Designing a minibinder against a PTS sugar transporter subunit

The target is PTS sugar transporter subunit IIB from Clostridium: MKILFICCAGMSSSLVVKKLEDYIDTLKSSNTTNLNLTIEAIPLDKFRNVKDDYDIILLAPQIAYKLKEFKKLISDKNKSIPVSIIKGLDYGLLRVDNILSSALLLIKESKELNSKVF

The starting binder has 82 residues: NEDEKKEKFESVLKKKLKEEEVKKNEKLKKFLKKLEKLIKDYENPEEFFDKAVKILKEFLEEVPESDESASIAIQFLIILNQ

The two are predicted to dock like this:
């Protein structure tokens, strides 16, 4: 399971990414379960070069105005990857548990909708 | 495989219920026992997962009392998405 984080370059973005990576490593270090979860972070100007598949794309709140553009790019590639904007309060206060849990719920809901043929 | 995923979920749940940190946290213990009851009530894995997602969502929408409570709920949510 693979999460893509799109941000503006800067100290706040680096702190969110670092704290989120550390949190995921803590979850994996339990040795009680094999958790399959990775995160990749890229700046907005690098997104067009991305060729990998992701289970979700998270936008930093500073780039929320790009949401429609991202959804169109994904649709033009015949992909149905969910795109979500990180809540400004969660991003600003480094609430990485809220960021991660919200993303995981959206991934689960997206997979359930795609598995129901209508 | 959904049966294997349910078995993994149950194995992790039983281990968490034995942990001293969980035993000291009544809200977390109550949440985990609610999941344990679902395993017994719903033998079909798909029915179990549908109910478990709802319980996990409700717990995470409440402000967890501790970082450990959030971490444990998130670990179960990762298992459901595998």
């Amino acid at each position: 399971m693979k999460i893509l984080f799109i941000c503006c370059a800067g100290m706040s973005s680096s702190l969110v990414v670092k704290k989120l990576e550390d949190y995921i490593d803590t979850l994996k270090s339990s040795n009680t379960t094999n958790l399959n979860l990775t995160i990749e972070a890229i700046p907005l100007d690098k997104f067009r070069n991305v060729k990998d598949d992701y289970d979700i794309i998270l936008l930093a709140p500073q780039i929320a105005y790009k949401l429609k553009e991202f959804k169109k790019l994904i649709s033009d590639k015949n992909k149905s990857i969910p795109v979500s904007i990180i809540k400004g309060l969660d991003y600003g206060l480094l609430r990485v548990d809220n960021i991660l849990s919200s993303a995981l719920l959206l991934i689960k809901e997206s997979k359930e909708l795609n598995s129901k043929v209508f | 495989n959904e049966d294997e995923k349910k078995e993994k979920f149950e194995s992790v749940l039983k281990k968490k219920l034995k942990e001293e940190e969980v035993k000291k946290n009544e809200k977390l213990k109550k949440f985990l026992k609610k999941l344990e009851k679902l395993i017994k009530d719903y033998e079909n894995p798909e029915e179990f997962f549908d109910k478990a997602v709802k319980i996990l969502k409700e717990f995470l929408e409440e402000v967890p009392e501790s970082d450990e409570s959030a971490s444990i709920a998130i670990q179960f949510l990762i298992i459901l998405n595998q």

The site is mostly helical. Target Tyr23, Leu27, Leu35, Leu37, Leu100, Leu104 and Leu105 offer a largely hydrophobic surface, accompanied by charged residues such as Asp97, Lys108, Glu109 and Glu112. The binder meets it mainly with helices 4 and 5.

All structures and mutation effects here are inferred from computation, not measured. Each design mutates the best binder so far, called the incumbent.

What happens when K15Q and A70K are made together? Binder Lys15, in helix 1, has no steady target contact, while Ala70, in helix 5, only grazes target Tyr23 and Asp97.

Result: The pair is computed to be strongly favorable, and both mutations enter the incumbent. Gln15 rests against target Thr32, while Lys70 lies along target Asp97 and hydrogen-bonds to Asn98. Binder Val12 also gains contact with target Thr33. A positive side chain beside an aspartate plausibly helps, but this design cannot apportion the credit.

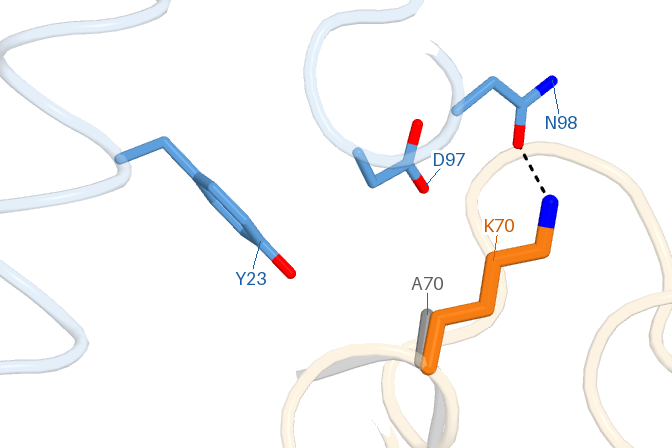
A70K is shown with target Tyr23, Asp97 and Asn98, the old side chain in gray, the new in orange and target residues in blue. Each close-up shows one of several predicted models, with close polar atoms joined by dashes; the text counts only contacts that most of the models share.

How does an aromatic ring fare in K70Y? It replaces the lysine that touches target Asp97 and bonds to Asn98.

Result: Tyrosine is computed to be strongly unfavorable, so Lys70 stays. The model yields no reliable binding arrangement, leaving no new contacts to interpret.

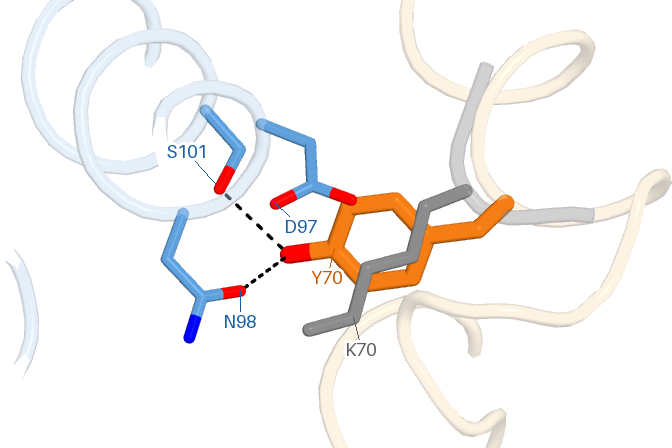
K70Y is shown with target Asp97, Asn98 and Ser101.

What about K70S, which puts a small polar residue where lysine reaches target Asp97 and Asn98?

Result: This design is computed to be highly unfavorable and is dropped. Ser70 only brushes target Tyr23 and Asp97. New hydrogen bonds elsewhere, including binder Ser71 to target Tyr23, apparently cannot make up for the lysine's lost reach and charge.

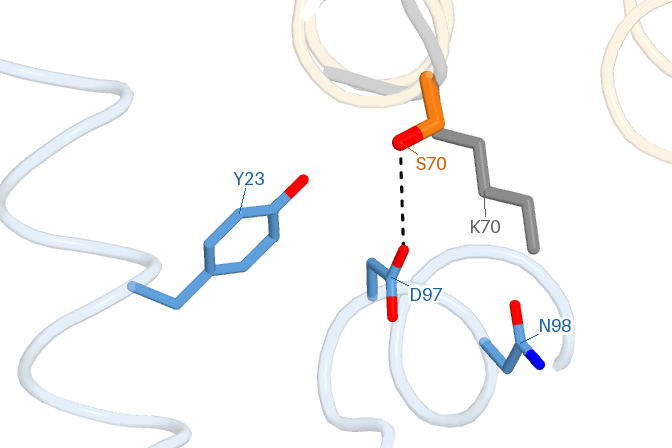
K70S is shown with target Tyr23, Asp97 and Asn98.

What does K70F do, offering target Asp97 and Asn98 a purely hydrophobic ring in place of lysine?

Result: Phenylalanine is computed to be strongly unfavorable, and the incumbent stands. The binder cannot be placed with confidence, so contacts offer no explanation.

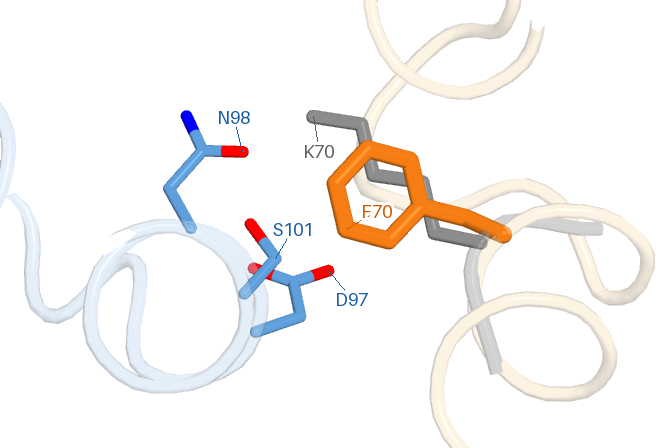
K70F is shown with target Asp97, Asn98 and Ser101.

On helix 4, what follows from K57N? Binder Lys57 leans on target Leu105 and forms a salt bridge with Glu109.

Result: The change is computed to be neutral and is not kept. Asn57 retains the Leu105 contact without the salt bridge, suggesting that this charge pair contributes little.

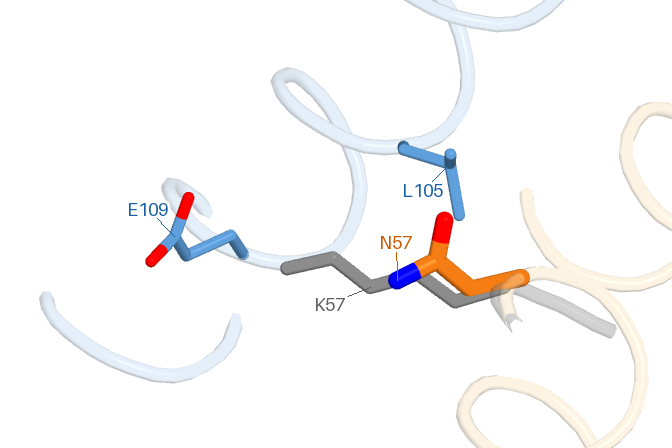
K57N is shown with target Leu105 and Glu109.

What if S71G removes a side chain from helix 5? In the incumbent, Ser71 only skims target Tyr23 and Leu27.

Result: The computed effect is neutral, and serine remains. Gly71 skims the same residues, so the serine side chain seems dispensable here.

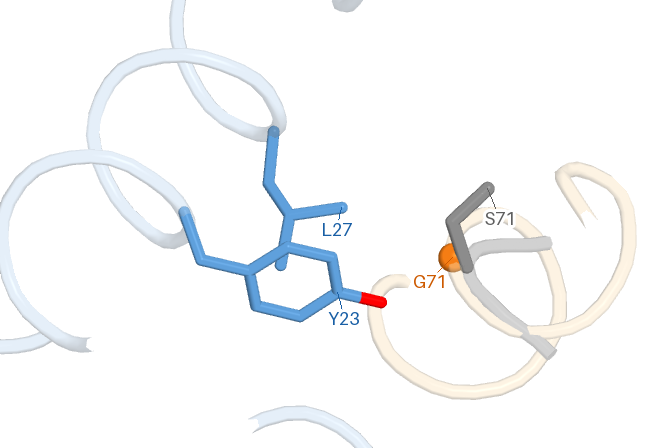
S71G is shown with target Tyr23 and Leu27.

How does a shorter, uncharged amide behave in K70N? The outgoing lysine lies against target Asp97 and hydrogen-bonds to Asn98.

Result: Asparagine is computed to be very unfavorable, leaving Lys70 in place. Asn70 hydrogen-bonds to Asp97 instead of Asn98, and binder Glu65 stops packing against target Arg95. A nearby hydrogen bond is apparently no substitute for a long, positive side chain.

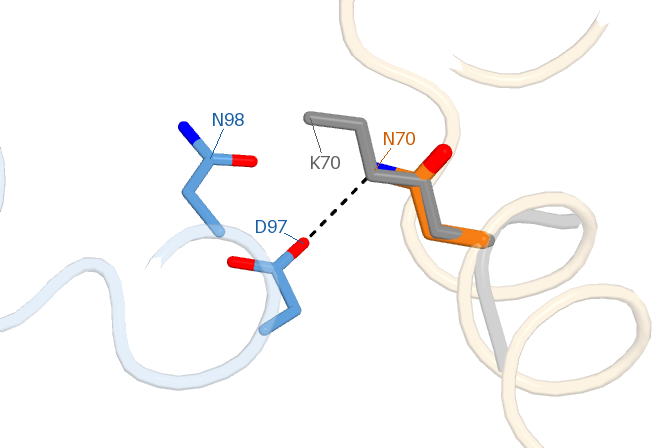
K70N is shown with target Asp97 and Asn98.

What comes of pairing I74Y with L80I in helix 5? Binder Ile74 nestles among target Tyr23, Asp97, Leu100 and Ser101, while the backbone of binder Leu80 hydrogen-bonds to target Lys108.

Result: Together they are computed to be strongly unfavorable, and neither is kept. No dependable arrangement emerges. Tyrosine might crowd the site, or beta-branched isoleucine might disturb the helix end, but their effects cannot be separated.

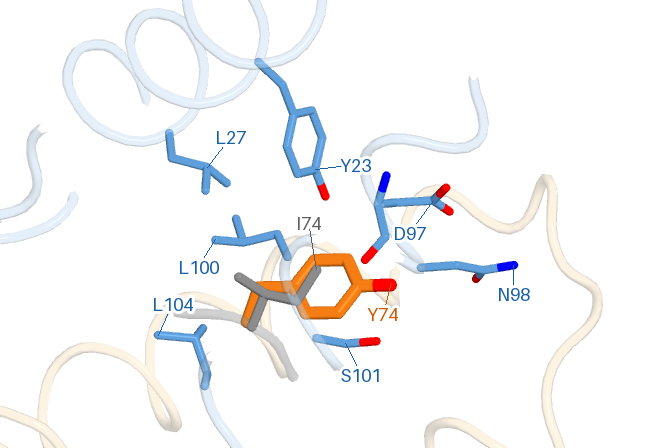
I74Y is shown with surrounding target residues, including Tyr23, Asp97, Leu100 and Ser101.

Does S71A make a difference? It swaps a serine in faint contact with target Tyr23 and Leu27 for alanine.

Result: Alanine is computed to be neutral, so the incumbent is unchanged. Its contacts with both residues are equally faint, consistent with a position that accepts various small residues.

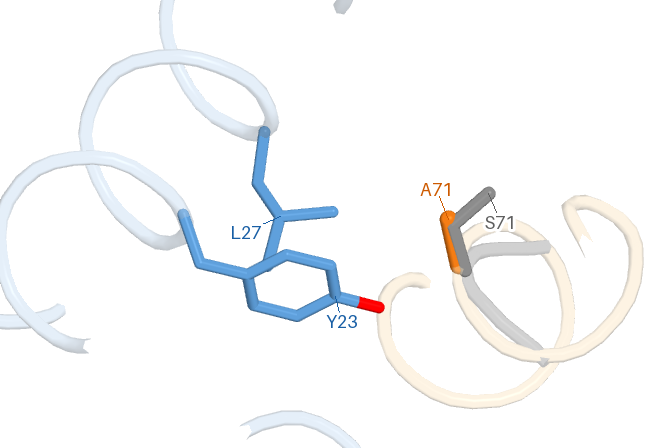
S71A is shown with target Tyr23 and Leu27.

What happens when D50N removes a negative charge from helix 4? Binder Asp50 sits near target Glu112, which is also negative.

Result: No clear change is computed, and Asp50 stays. Asn50 hardly reaches Glu112. Any repulsion relieved was probably weak.

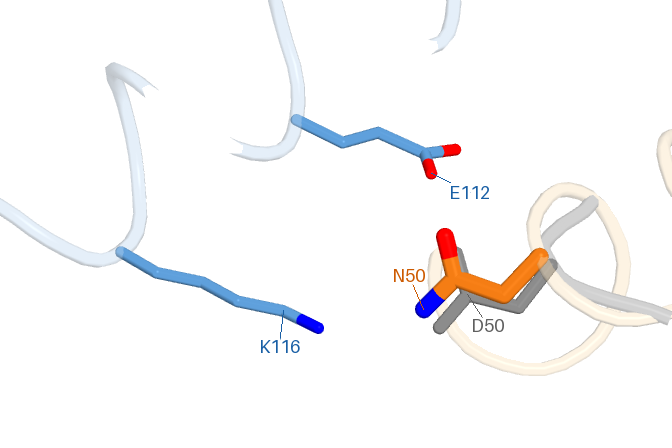
D50N is shown with target Glu112 and Lys116.

How does E65H play out in the loop before helix 5? Binder Glu65 packs and forms a salt bridge with target Arg95, hydrogen-bonds to Asn98, and lies near the like-charged Asp90.

Result: Histidine is computed to be favorable and joins the incumbent. His65 still rests on Arg95, without the salt bridge or the Asn98 bond. The backbone of binder Ser66 now hydrogen-bonds to target Asp97, and binder Ser71 to target Tyr23. Relief of repulsion from Asp90, or a better-seated loop, may outweigh the losses.

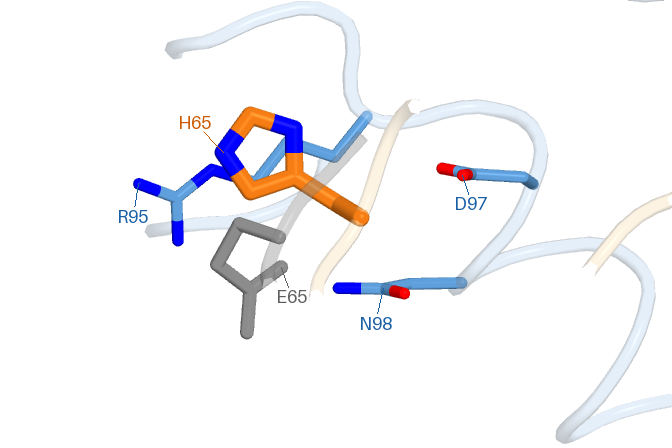
E65H is shown with target Arg95, Asp97 and Asn98.

What does the larger side chain of V53F do on helix 4, where valine contacts target Lys108?

Result: This mutation is computed to be favorable and is carried forward. Phe53 spreads across target Leu105, Lys108 and Glu109, while binder Ile79 and Leu80 gain packing against target Leu35 and Lys108, respectively. The ring probably covers nonpolar surface beyond valine's reach, including the carbon stems of the charged residues.

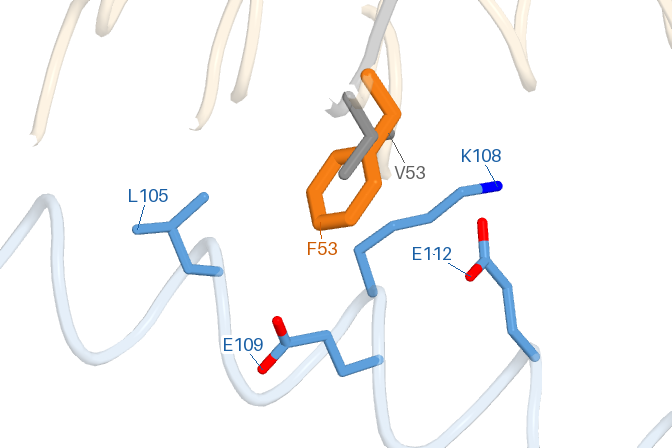
V53F is shown with target Leu105, Lys108, Glu109 and Glu112.

Over in helix 1, what does V12H bring? Binder Val12 currently sits against Thr33 in a target loop.

Result: The design is computed to be neutral and is not adopted. His12 only grazes Thr33, while binder Ile79 picks up contact with it. The valine's contact appears replaceable.

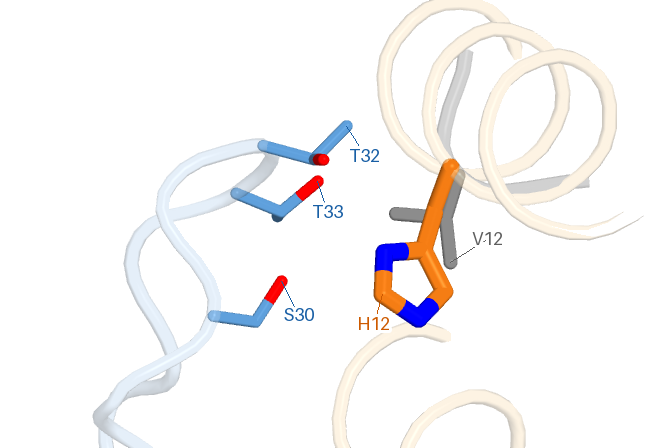
V12H is shown with target Ser30, Thr32 and Thr33.

What if I74R introduces a positive charge where isoleucine packs among target Tyr23, Asp97, Leu100 and Ser101?

Result: Arginine is computed to be strongly unfavorable, so Ile74 remains. Arg74 gains a salt bridge with Asp97 and a hydrogen bond to Tyr23, but loses the Leu100 contact, and binder Ser66 loses its bond to Asp97. The new polar contacts probably cannot repay the cost of putting a charge in a partly hydrophobic pocket.

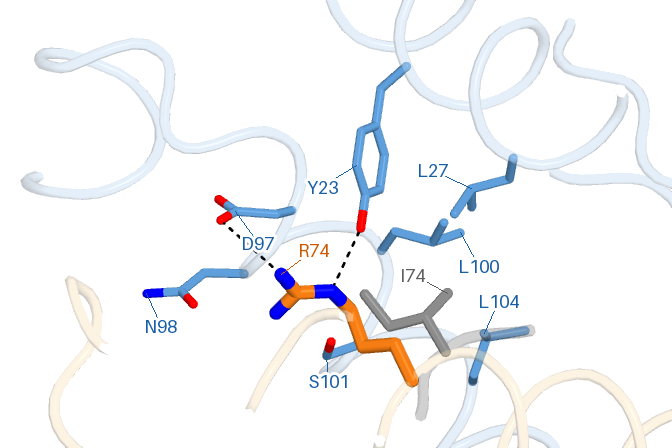
I74R is shown with surrounding target residues, including Tyr23, Asp97, Leu100 and Ser101.

What is the effect of V12A, which trims the binder side chain touching target Thr33?

Result: The trim is computed to be neutral, and valine is retained. Ala12 just brushes target Asn31 and Thr33, and binder Lys8 hydrogen-bonds to the Thr33 backbone. Size seems to matter little here.

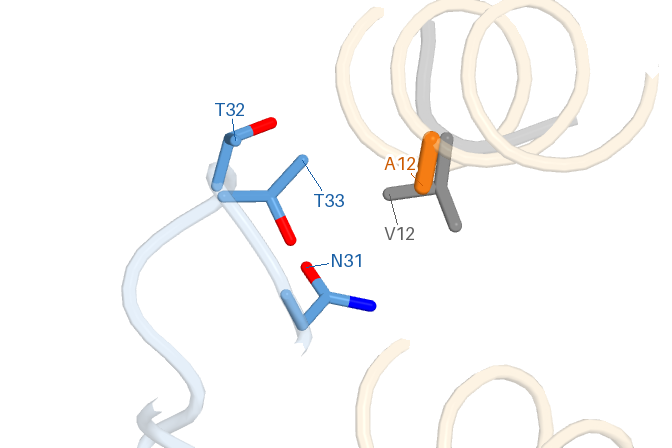
V12A is shown with target Asn31, Thr32 and Thr33.

How does K70V fare, with a short, branched residue replacing the lysine that meets target Asp97 and Asn98?

Result: Valine is computed to be unfavorable, and the incumbent holds. Val70 keeps contact with Asp97 but cannot bond to Asn98, and binder Ser71 and Gln75 lose packing against target Tyr23 and Leu27. As with the other replacements, the likely deficit is lysine's combination of length, charge and hydrogen bonding.

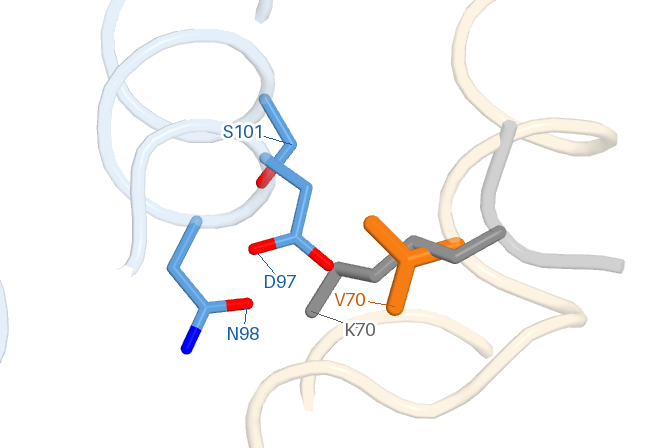
K70V is shown with target Asp97, Asn98 and Ser101.

What happens when V12N exchanges valine's packing against target Thr33 for a polar amide?

Result: The exchange is computed to be neutral and is not kept. Asn12 hydrogen-bonds to target Asn31 and Thr33, but such bonds may merely replace ones made with water.

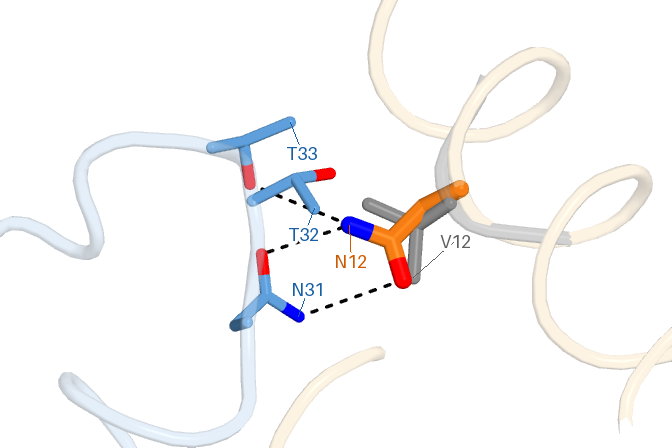
V12N is shown with target Asn31, Thr32 and Thr33.

The best design carries K15Q, V53F, E65H and A70K: NEDEKKEKFESVLKQKLKEEEVKKNEKLKKFLKKLEKLIKDYENPEEFFDKAFKILKEFLEEVPHSDESKSIAIQFLIILNQ

It is computed to be far more favorable than the start, and its interface is predicted with confidence.

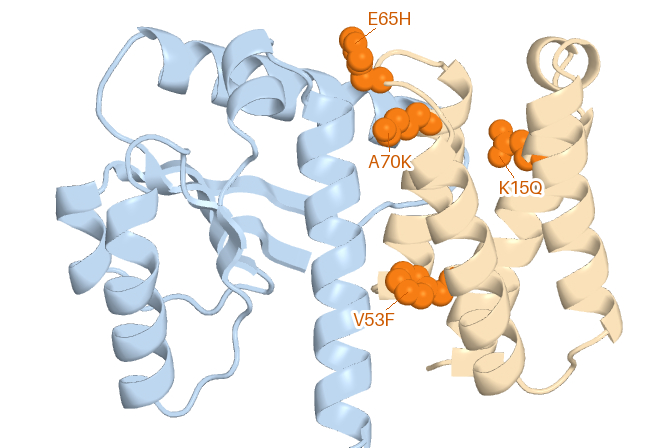
The whole final complex is shown with the target in pale blue, the binder in pale orange and side chains that differ from the start as orange spheres.

What, then, does this target want? The predictions favor lysine at binder position 70, beside target Asp97 and Asn98, and hydrophobic isoleucine at 74, against target Tyr23 and Leu100. They prefer phenylalanine to valine at 53, across target Leu105, Lys108 and Glu109, and histidine to glutamate at 65, beside target Arg95. Binder Leu77 and Ile78 cover the target's leucine patch and binder Asn81 bonds to its backbone, though these positions go untested, and Gln15 is never tested alone.

The predictions disfavor aromatic or shorter uncharged residues at binder position 70, arginine at 74, and the pairing of I74Y with L80I. They are indifferent to the substitutions tried at 12, 50, 57 and 71, so an added hydrogen bond or salt bridge is not by itself a reason to expect tighter binding.